A Nanobody on a Helical Surface: Reading the Interface Residue by Residue

The surface covered here is built mostly from helices, flanked by the chain's first few residues and a proline-rich loop. Greasy side chains fill its middle and acidic ones are scattered around them. It belongs to a DUF3806 domain-containing protein from Streptomyces, and the binder is a nanobody. Every structure below is a computed model, and whether an edit helps, hurts or leaves binding unchanged is likewise a computed judgement, not a measurement.

Target: MHLGSTPTASTAPRWAEDIVDVAREGARSELDYSVASLRYVDRVLGEIRDQNPPEGLMDSMLVEFGCYLGEVLVRCAGATWVDLDEGQRAGFGRGLGLRTPDGRLWDPIGAVVSWFARRSGQSAQAFVRTASVVAHR
Starting nanobody: QVKLEESGGGLVQAGRSLRLSCAASEHLPRSTVIGWFRQAPGKERESVAVIKLHDGKISYADSVKGRFTISRDNAKKTLYLQMNSLKPEDTAVYYCAAWPIFNAKDLSWGQGTQVTVSS

Backbone model:
């Protein structure tokens, strides 16, 4: 499946707002950009994953959730979205990353995608906790 | 829960067109991802075209991009798949499915409609 567009450093916050808006309409939980809200993200993604959706169906929504995780880190850890250079892009497989004040690069979209595909055991809560701790050491 | 009913399948010569319809029994929440899927004999079911209701963003499988167009009519609660320039490899049972992501247990599949493309 091809997405029609992908987020950039300037548009990633809008992608996060899109999932926040629909969560307000359809979810039992609030996505208020708090760290605590990440338990709702993990629950929602887990419920969808348990249904084994066809490959590609959730790709756009996973990007939105990844952007949401990034926006949580912007608020709680002072992270900044960055458009990646050629070498960084090769490592992430995409053109967007998140930089914490200590200079490390993080891939919140990749974290969500990998967890959803059962390629990692790192939940949204765990990813943000790790990145936040590293940023404040 | 929402019921989905496909129609518009049939036998058609290669190069011709068909339009599939998927009627929903009720309005879908904006948090829904809805789309068309297909399964050819002996193959796994694959995504064909998907639309995210809250922003209208569409994704197509590489094999159909430029030939197929997904669209919807909210007043009629109907999703469409316009299939142009059909090829024998497009032969499959076509399904629609709706995924209300915040209530994933409410996922719905249609019963499918057969599309057969002859040489």
């Amino acid at each position: 499946m091809h997405l029609g567009s992908t987020p950039t450093a300037s548009t990633a916050p809008r992608w996060a707002e899109d999932i926040v808006d629909v969560a307000r309409e359809g979810a039992r939980s609030e996505l208020d950009y708090s760290v605590a809200s990440l338990r709702y993200v993990d629950r929602v993604l887990g419920e969808i994953r348990d249904q084994n959706p066809p490959e590609g169906l959730m790709d756009s929504m996973l990007v939105e959730f990844g952007c949401y995780l990034g926006e949580v880190l912007v608020r709680c850890a002072g992270a900044t979205w960055v458009d990646l250079d050629e070498g960084q892009r090769a490592g992430f497989g995409r053109g967007l990353g998140l930089r914490t004040p200590d200079g490390r690069l993080w891939d919140p979209i990749g974290a969500v995608v990998s967890w959803f595909a059962r390629r990692s055991g790192q939940s949204a809560q765990a990813f943000v906790r790790t990145a936040s701790v590293v940023a404040h050491r | 829960q929402v019921k989905l009913e496909e129609s518009g399948g049939g036998l058609v010569q290669a190069g011709r067109s068909l339009r599939l319809s998927c009627a929903a029994s009720e309005h879908l929440p904006r948090s829904t991802v809805i789309g068309w899927f297909r399964q050819a004999p002996g193959k796994e079911r694959e995504s064909v075209a998907v639309i995210k209701l809250h922003d209208g963003k569409i994704s197509y499988a590489d094999s159909v991009k430029g030939r197929f167009t997904i669209s919807r009519d909210n007043a009629k609660k109907t999703l469409y798949l316009q299939m142009n320039s059909l090829k024998p490899e497009d032969t499959a049972v076509y399904y629609c499915a709706a995924w209300p992501i915040f209530n994933a247990k409410d996922l719905s599949w249609g019963q499918g409609t057969q599309v057969t493309v002859s040489s």

Both chains are numbered sequentially. On the target, Ile19, Val22, Val44, Ile48, Leu57, Met58, Met61 and Phe65 are greasy; Asp18, Asp21, Glu25 and Glu64 are acidic. The nanobody brings Phe102, Ile101 and Trp99 to the greasy part, while its Arg30 and Lys52 pair with Glu25 and Glu64. The starting design is the first current lead.

1. Q: What happens with threonine in place of Ser31, leucine in place of Ile101 and histidine in place of Phe102? Ser31 only grazes the target; Ile101 touches target Ile48, Met58 and Met61; Phe102 reaches a broad patch from Ile19 to Phe65. A: This design underperforms the lead in silico, and the lead stays. Thr31 gains Val22 and Glu25, but Leu101 loses Ile48 and His102 keeps only Gly26. A likely reason is that histidine is too polar for Phe102's greasy surroundings.

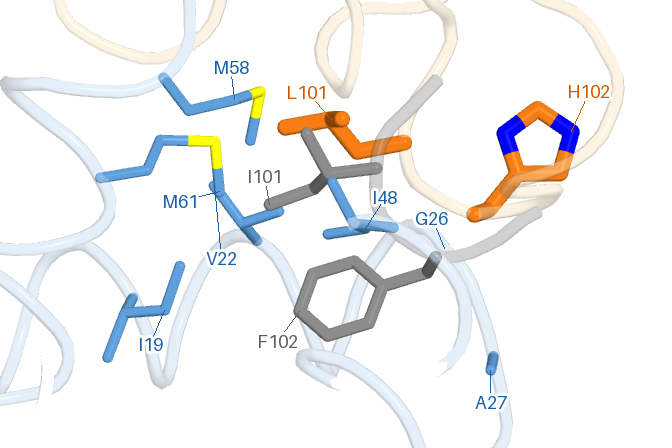
Histidine in place of Phe102 and leucine in place of Ile101, near target Ile19, Val22, Gly26, Ala27, Ile48, Met58 and Met61; old side chains are gray, new ones orange and target residues blue. Throughout, dashed lines are the polar contacts of just the one model drawn; the text counts only contacts that most of the models share.

2. Q: How does the lead take asparagine in place of Lys57, which rests against target Trp15, and glutamine in place of Phe102, with its broad greasy contacts? A: Binding is predicted to weaken by a large margin, so the lead is kept. Gln102 touches Gly26 and its side chain hydrogen-bonds to the backbone of Val22; Asn57 loses Trp15. One new hydrogen bond probably does not repay the lost greasy contact, though the edits are not separated.

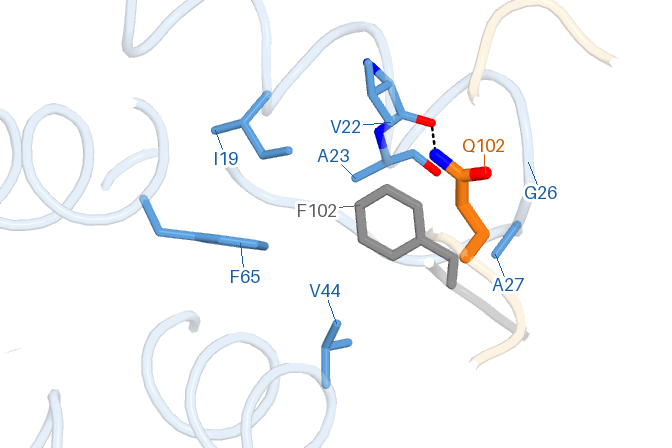
Glutamine in place of Phe102, near target Ile19, Val22, Ala23, Gly26, Ala27, Val44 and Phe65.

3. Q: And if glutamine in place of Phe102 comes instead with asparagine in place of Ser31, a residue with only marginal contact to Val22 and Met61? A: Again the design falls far below the lead in silico, and nothing is carried forward. Gln102 keeps only Gly26, and Asn31 stays marginal. The shared glutamine is the likelier culprit, since a polar side chain suits greasy neighbours poorly.

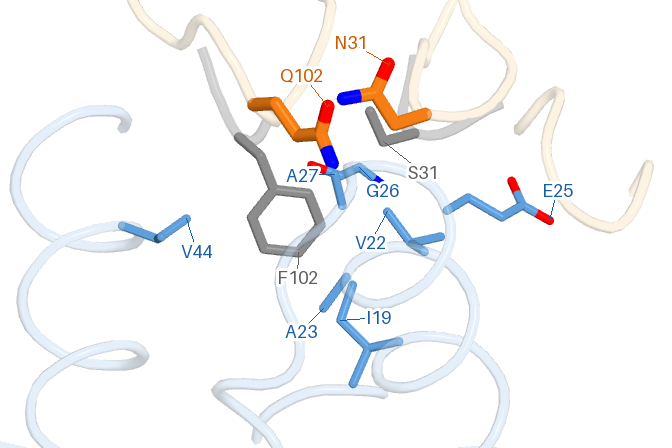
Glutamine in place of Phe102 and asparagine in place of Ser31, near target Ile19, Val22, Ala23, Glu25, Gly26, Ala27 and Val44.

4. Q: What do arginine in place of His54 and threonine in place of Ile58 do? His54 touches Asp18, Val22 and Met61 and hydrogen-bonds to Glu64; Ile58 sits loosely by His2 and Gly4. A: This design outperforms the lead in silico and becomes the current lead. Arg54 forms salt bridges with Asp21 and Glu25, and Thr58 pairs backbone to backbone with Gly4, while Lys52 loses some contacts. Placing a positive charge among acids plausibly helps, but the two edits arrive together.

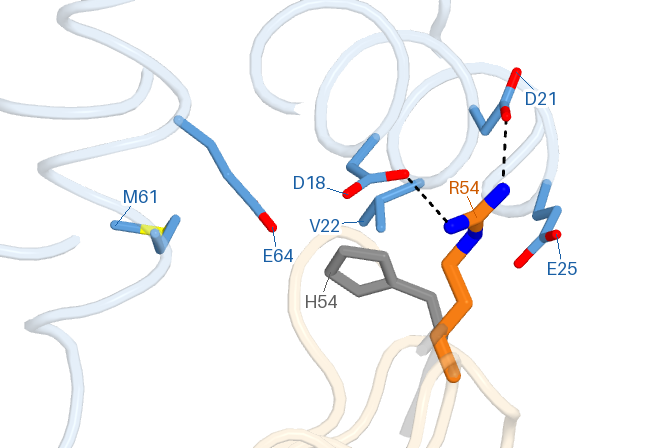
Arginine in place of His54, near target Asp18, Asp21, Val22, Glu25, Met61 and Glu64.

5. Q: Does the new lead need that charge? Try phenylalanine in place of Arg54, with its salt bridges to Asp21 and Glu25; isoleucine in place of Thr58, with its backbone bond to Gly4; and arginine in place of Lys105, whose backbone bonds to Gln51. A: Predicted binding is about level, and the lead stays. Phe54 lies against Asp21, Val22 and Glu25, Ile58 keeps the backbone bond, and Arg105 loses its own. Phenylalanine's greasy contact may offset the lost charge pairing.

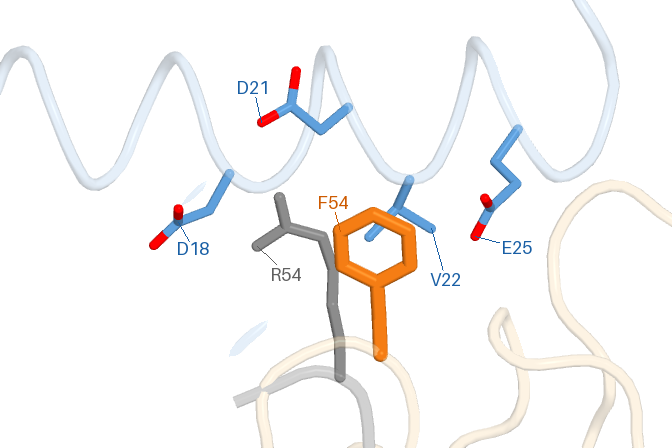
Phenylalanine in place of Arg54, near target Asp18, Asp21, Val22 and Glu25.

6. Q: Can another greasy residue serve at 102? The edits are isoleucine in place of Phe102, which touches Ile19, Val22, Ala23 and Val44, and isoleucine in place of Val50, which touches Met1 and Leu57. A: The design is predicted to bind more weakly, so the lead is unchanged. Ile50 keeps its contacts and adds Gly56, but Ile102 is left touching only the target's Arg28. Being greasy seems not to be enough; the smaller, ringless side chain probably fills the site less well.

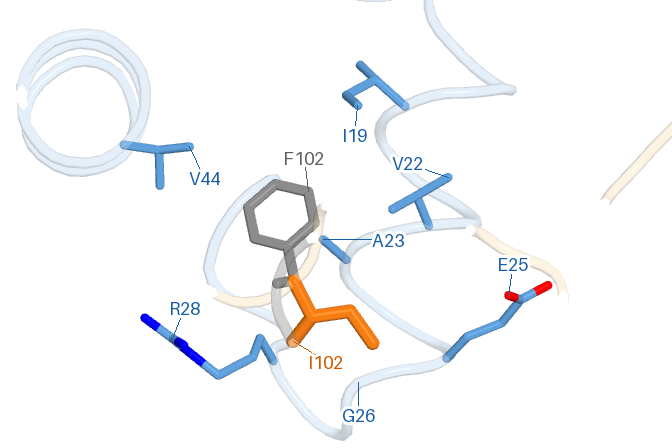
Isoleucine in place of Phe102, near target Ile19, Val22, Ala23, Glu25, Gly26, Arg28 and Val44.

7. Q: What of phenylalanine in place of Arg30, now only near Glu25, and lysine in place of Arg54, salt-bridged to Asp21 and Glu25? A: In silico the design is on a par with the lead, which remains. Phe30 is no closer to Glu25, and Lys54 still touches Asp21 but shows no salt bridge. Lysine's retained positive charge may be sufficient here.

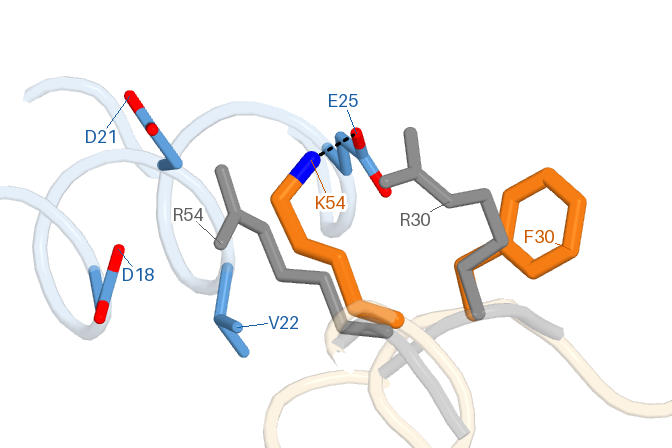
Lysine in place of Arg54 and phenylalanine in place of Arg30, near target Asp18, Asp21, Val22 and Glu25.

8. Q: What follows from threonine in place of Lys52, salt-bridged to Glu64, and histidine in place of Lys105, whose backbone bonds to Gln51? A: The design underperforms in silico and is set aside. The whole modelled pose shifts: Thr52 touches Leu57, His105 has no steady contact, and Arg54 picks up Glu64. Threonine cannot replace the lost charge at 52, a probable part of the cost.

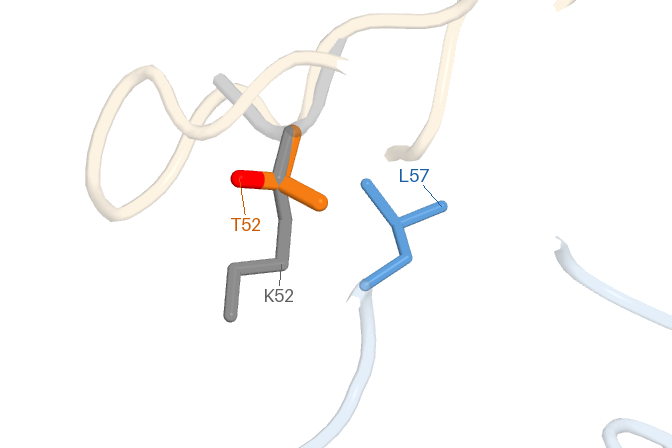
Threonine in place of Lys52, near target Leu57, with the old binder laid onto the new pose.

9. Q: Now take arginine in place of Lys52, paired with Glu64; leucine in place of Trp99, which touches Ile48, Gln51, Pro53 and Leu57; and serine in place of Asp106, close to Gln51. How does this fare? A: It outperforms the lead by a large margin in silico and becomes the current lead. Arg52 keeps the salt bridge, Leu99 keeps Ile48 and Leu57, and Leu107 gains a backbone bond to Gln51, though Arg54 loses Asp21. Losing an acid near acidic Glu64 is not the explanation on show; the contacts do not say which edit matters most.

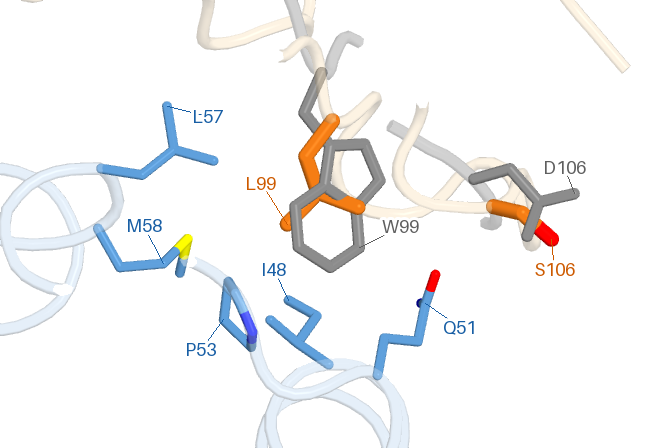
Leucine in place of Trp99 and serine in place of Asp106, near target Ile48, Gln51, Pro53, Leu57 and Met58.

10. Q: Do edits at the rim matter? Lysine goes in place of Arg30, loosely near Glu25, and histidine in place of Asn103, loosely near Gly26. A: Predicted binding holds steady, and so does the lead. Both new residues stay as marginal as the old ones, while Phe102 adds Leu31. Side chains with so little contact probably have little to lose.

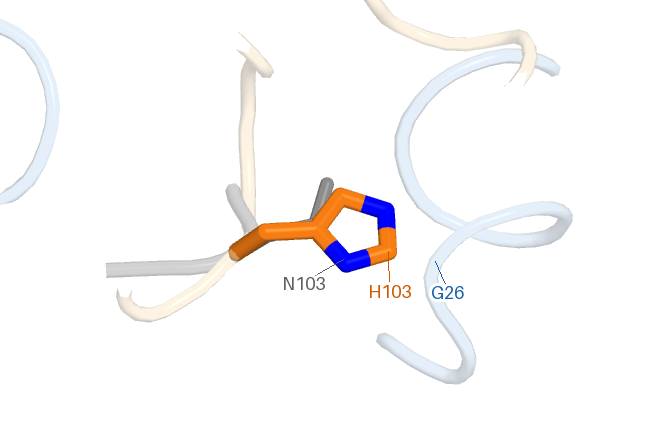
Histidine in place of Asn103, near target Gly26.

11. Q: What if proline goes in place of Val50, which touches Met1 and Leu57, and isoleucine in place of Ser59, which touches Leu3? A: Binding is predicted to weaken greatly; the lead stands. Ile59 adds His2, but Pro50 has only slight contact with Gly56 and Leu57, and Tyr60 loses its backbone pairing with His2. Proline's rigid ring may disturb the local backbone.

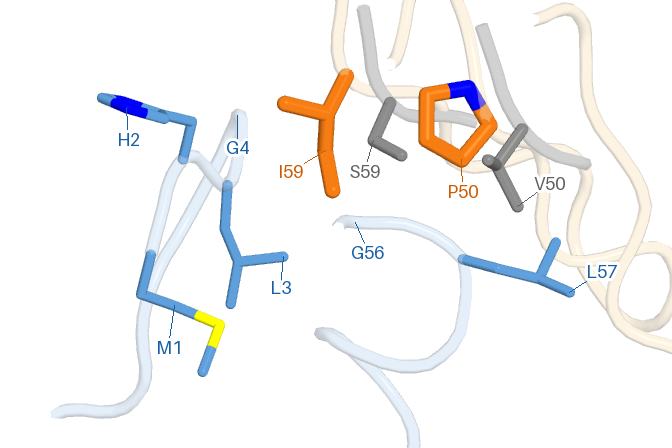
Isoleucine in place of Ser59 and proline in place of Val50, near target Met1, His2, Leu3, Gly4, Gly56 and Leu57.

12. Q: Is tyrosine close enough to phenylalanine? It goes in place of Phe102, which touches Ile19, Val22, Ala23, Tyr40, Val44 and Phe65, with valine in place of Ile101, which touches Val22, Ile48, Met58 and Met61, and tyrosine in place of Ser106, near Gln51. A: Not in this combination: it underperforms the lead in silico. Tyr102 keeps only Val22 and Ala23, Val101 only Val22 and Met61, and Tyr106 stays marginal. Tyrosine's added hydroxyl and valine's smaller size may both count against greasy contact.

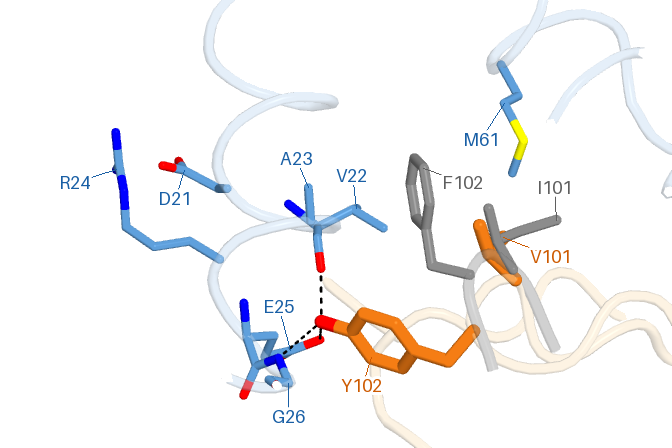
Tyrosine in place of Phe102 and valine in place of Ile101, near target Asp21, Val22, Ala23, Arg24, Glu25, Gly26 and Met61.

13. Q: Can the centre take more bulk? The edits are isoleucine in place of Gly35, close to Leu57; tryptophan in place of Ile101, with its four greasy contacts; and tyrosine in place of Leu107, which touches Pro53 and Pro54 and bonds through its backbone to Gln51. A: The design is predicted to be far weaker, and the lead remains. The model settles on no reliable placement, so new contacts cannot be read. Added bulk is a plausible cause, but not one tied to a single edit.

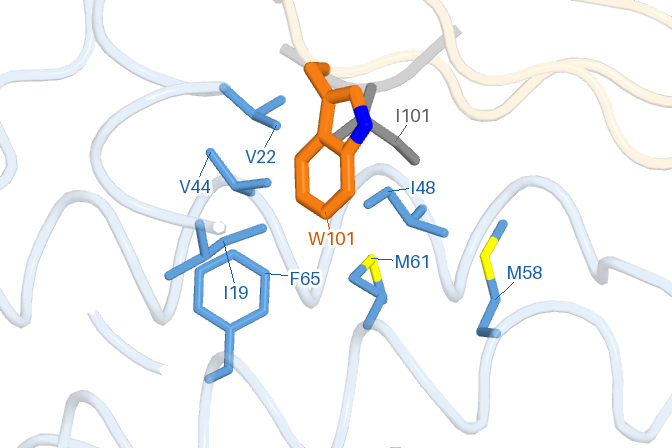
Tryptophan in place of Ile101, near target Ile19, Val22, Val44, Ile48, Met58, Met61 and Phe65.

14. Q: What about tyrosine in place of Leu107, with the same contacts as before, and threonine in place of Lys105, near Gln51? A: Predicted binding drops sharply, and the lead holds. Yet Tyr107 keeps the old contacts and adds Asn52, including a side-chain hydrogen bond to its backbone, while Thr105 gains a backbone bond to Gln51. The contacts do not explain this result.

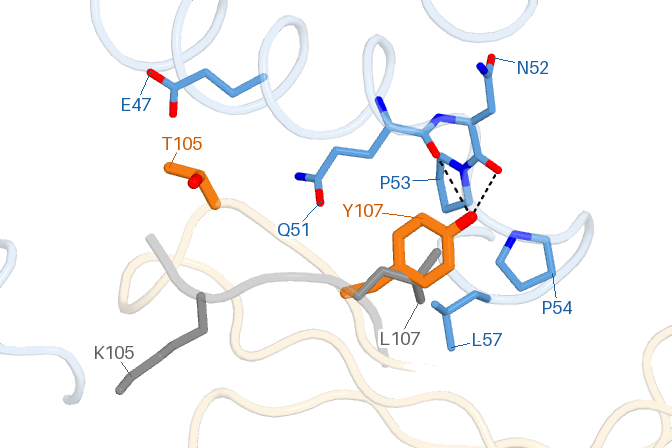
Tyrosine in place of Leu107 and threonine in place of Lys105, near target Glu47, Gln51, Asn52, Pro53, Pro54 and Leu57.

15. Q: How do arginine in place of Lys57, salt-bridged to Asp18, and proline in place of Leu99, resting on Ile48 and Leu57, turn out? A: Far below the lead in silico, so neither is kept. Arg57 turns to Leu3 and Ser5, giving up Asp18; Pro99 touches Leu57 and Met61 but loses Ile48. The missing salt bridge may contribute, as may proline's rigidity.

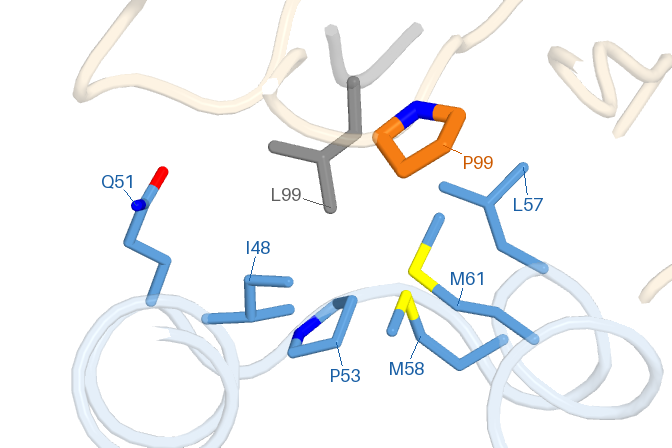
Proline in place of Leu99, near target Ile48, Gln51, Pro53, Leu57, Met58 and Met61.

16. Q: Last, what comes of leucine in place of Arg54, which touches Val22 and Glu25 and bonds to the backbone of Asp18; tyrosine in place of Lys105, near Gln51; and aspartate in place of Leu107, beside Pro53 and Pro54? A: The design is predicted to bind far more weakly, and the lead stays. No dependable pose emerges, so contacts cannot be compared. Aspartate's charge is a poor match for Leu107's greasy neighbours, one possible reason among three edits.

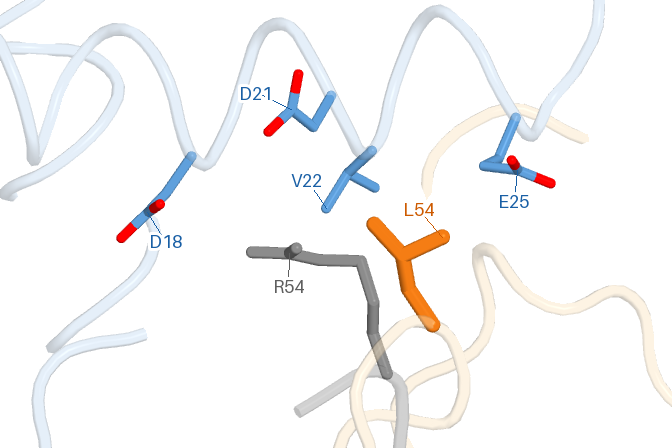
Leucine in place of Arg54, near target Asp18, Asp21, Val22 and Glu25.

The best design overall is the ninth, which also carries the two edits of the fourth. It is predicted to bind far better than the start.

Final nanobody: QVKLEESGGGLVQAGRSLRLSCAASEHLPRSTVIGWFRQAPGKERESVAVIRLRDGKTSYADSVKGRFTISRDNAKKTLYLQMNSLKPEDTAVYYCAALPIFNAKSLSWGQGTQVTVSS

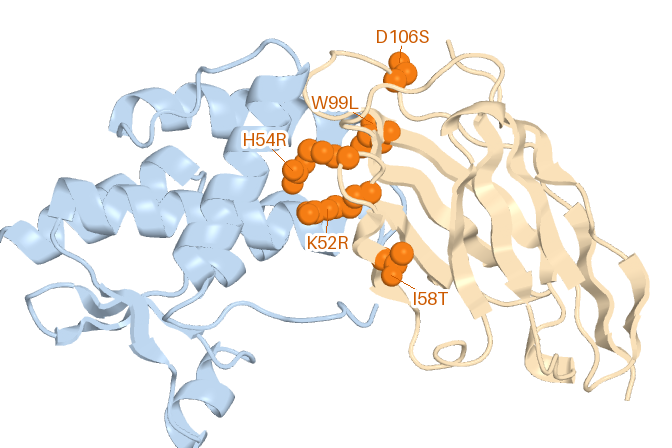
The whole final complex, with the target in pale blue, the binder in pale orange and the side chains that differ from the start as orange spheres.

What does this target want from a binder? The predictions favor a greasy centre. Phenylalanine at 102 is the clearest preference: histidine, glutamine, isoleucine and tyrosine all fare worse, though always alongside other edits. Isoleucine suits 101 better than the designs with leucine, valine or tryptophan, and leucine suits 107 better than those with tyrosine or aspartate. At 99, leucine sits in the best design, while proline appears in a much weaker one. Valine at 50 is worth keeping.

Around that centre, positive charge answers the acids. Arginine at 52 pairs with Glu64 and lysine at 57 with Asp18. Position 54 is more forgiving: arginine, lysine and phenylalanine come out about level, but a design with leucine does not. Position 30 tolerates change.

What to avoid, on these predictions, is polarity at 102, proline at 50 or 99, and extra bulk near 35 and 101. Because every design combines edits, these remain leanings, not proofs.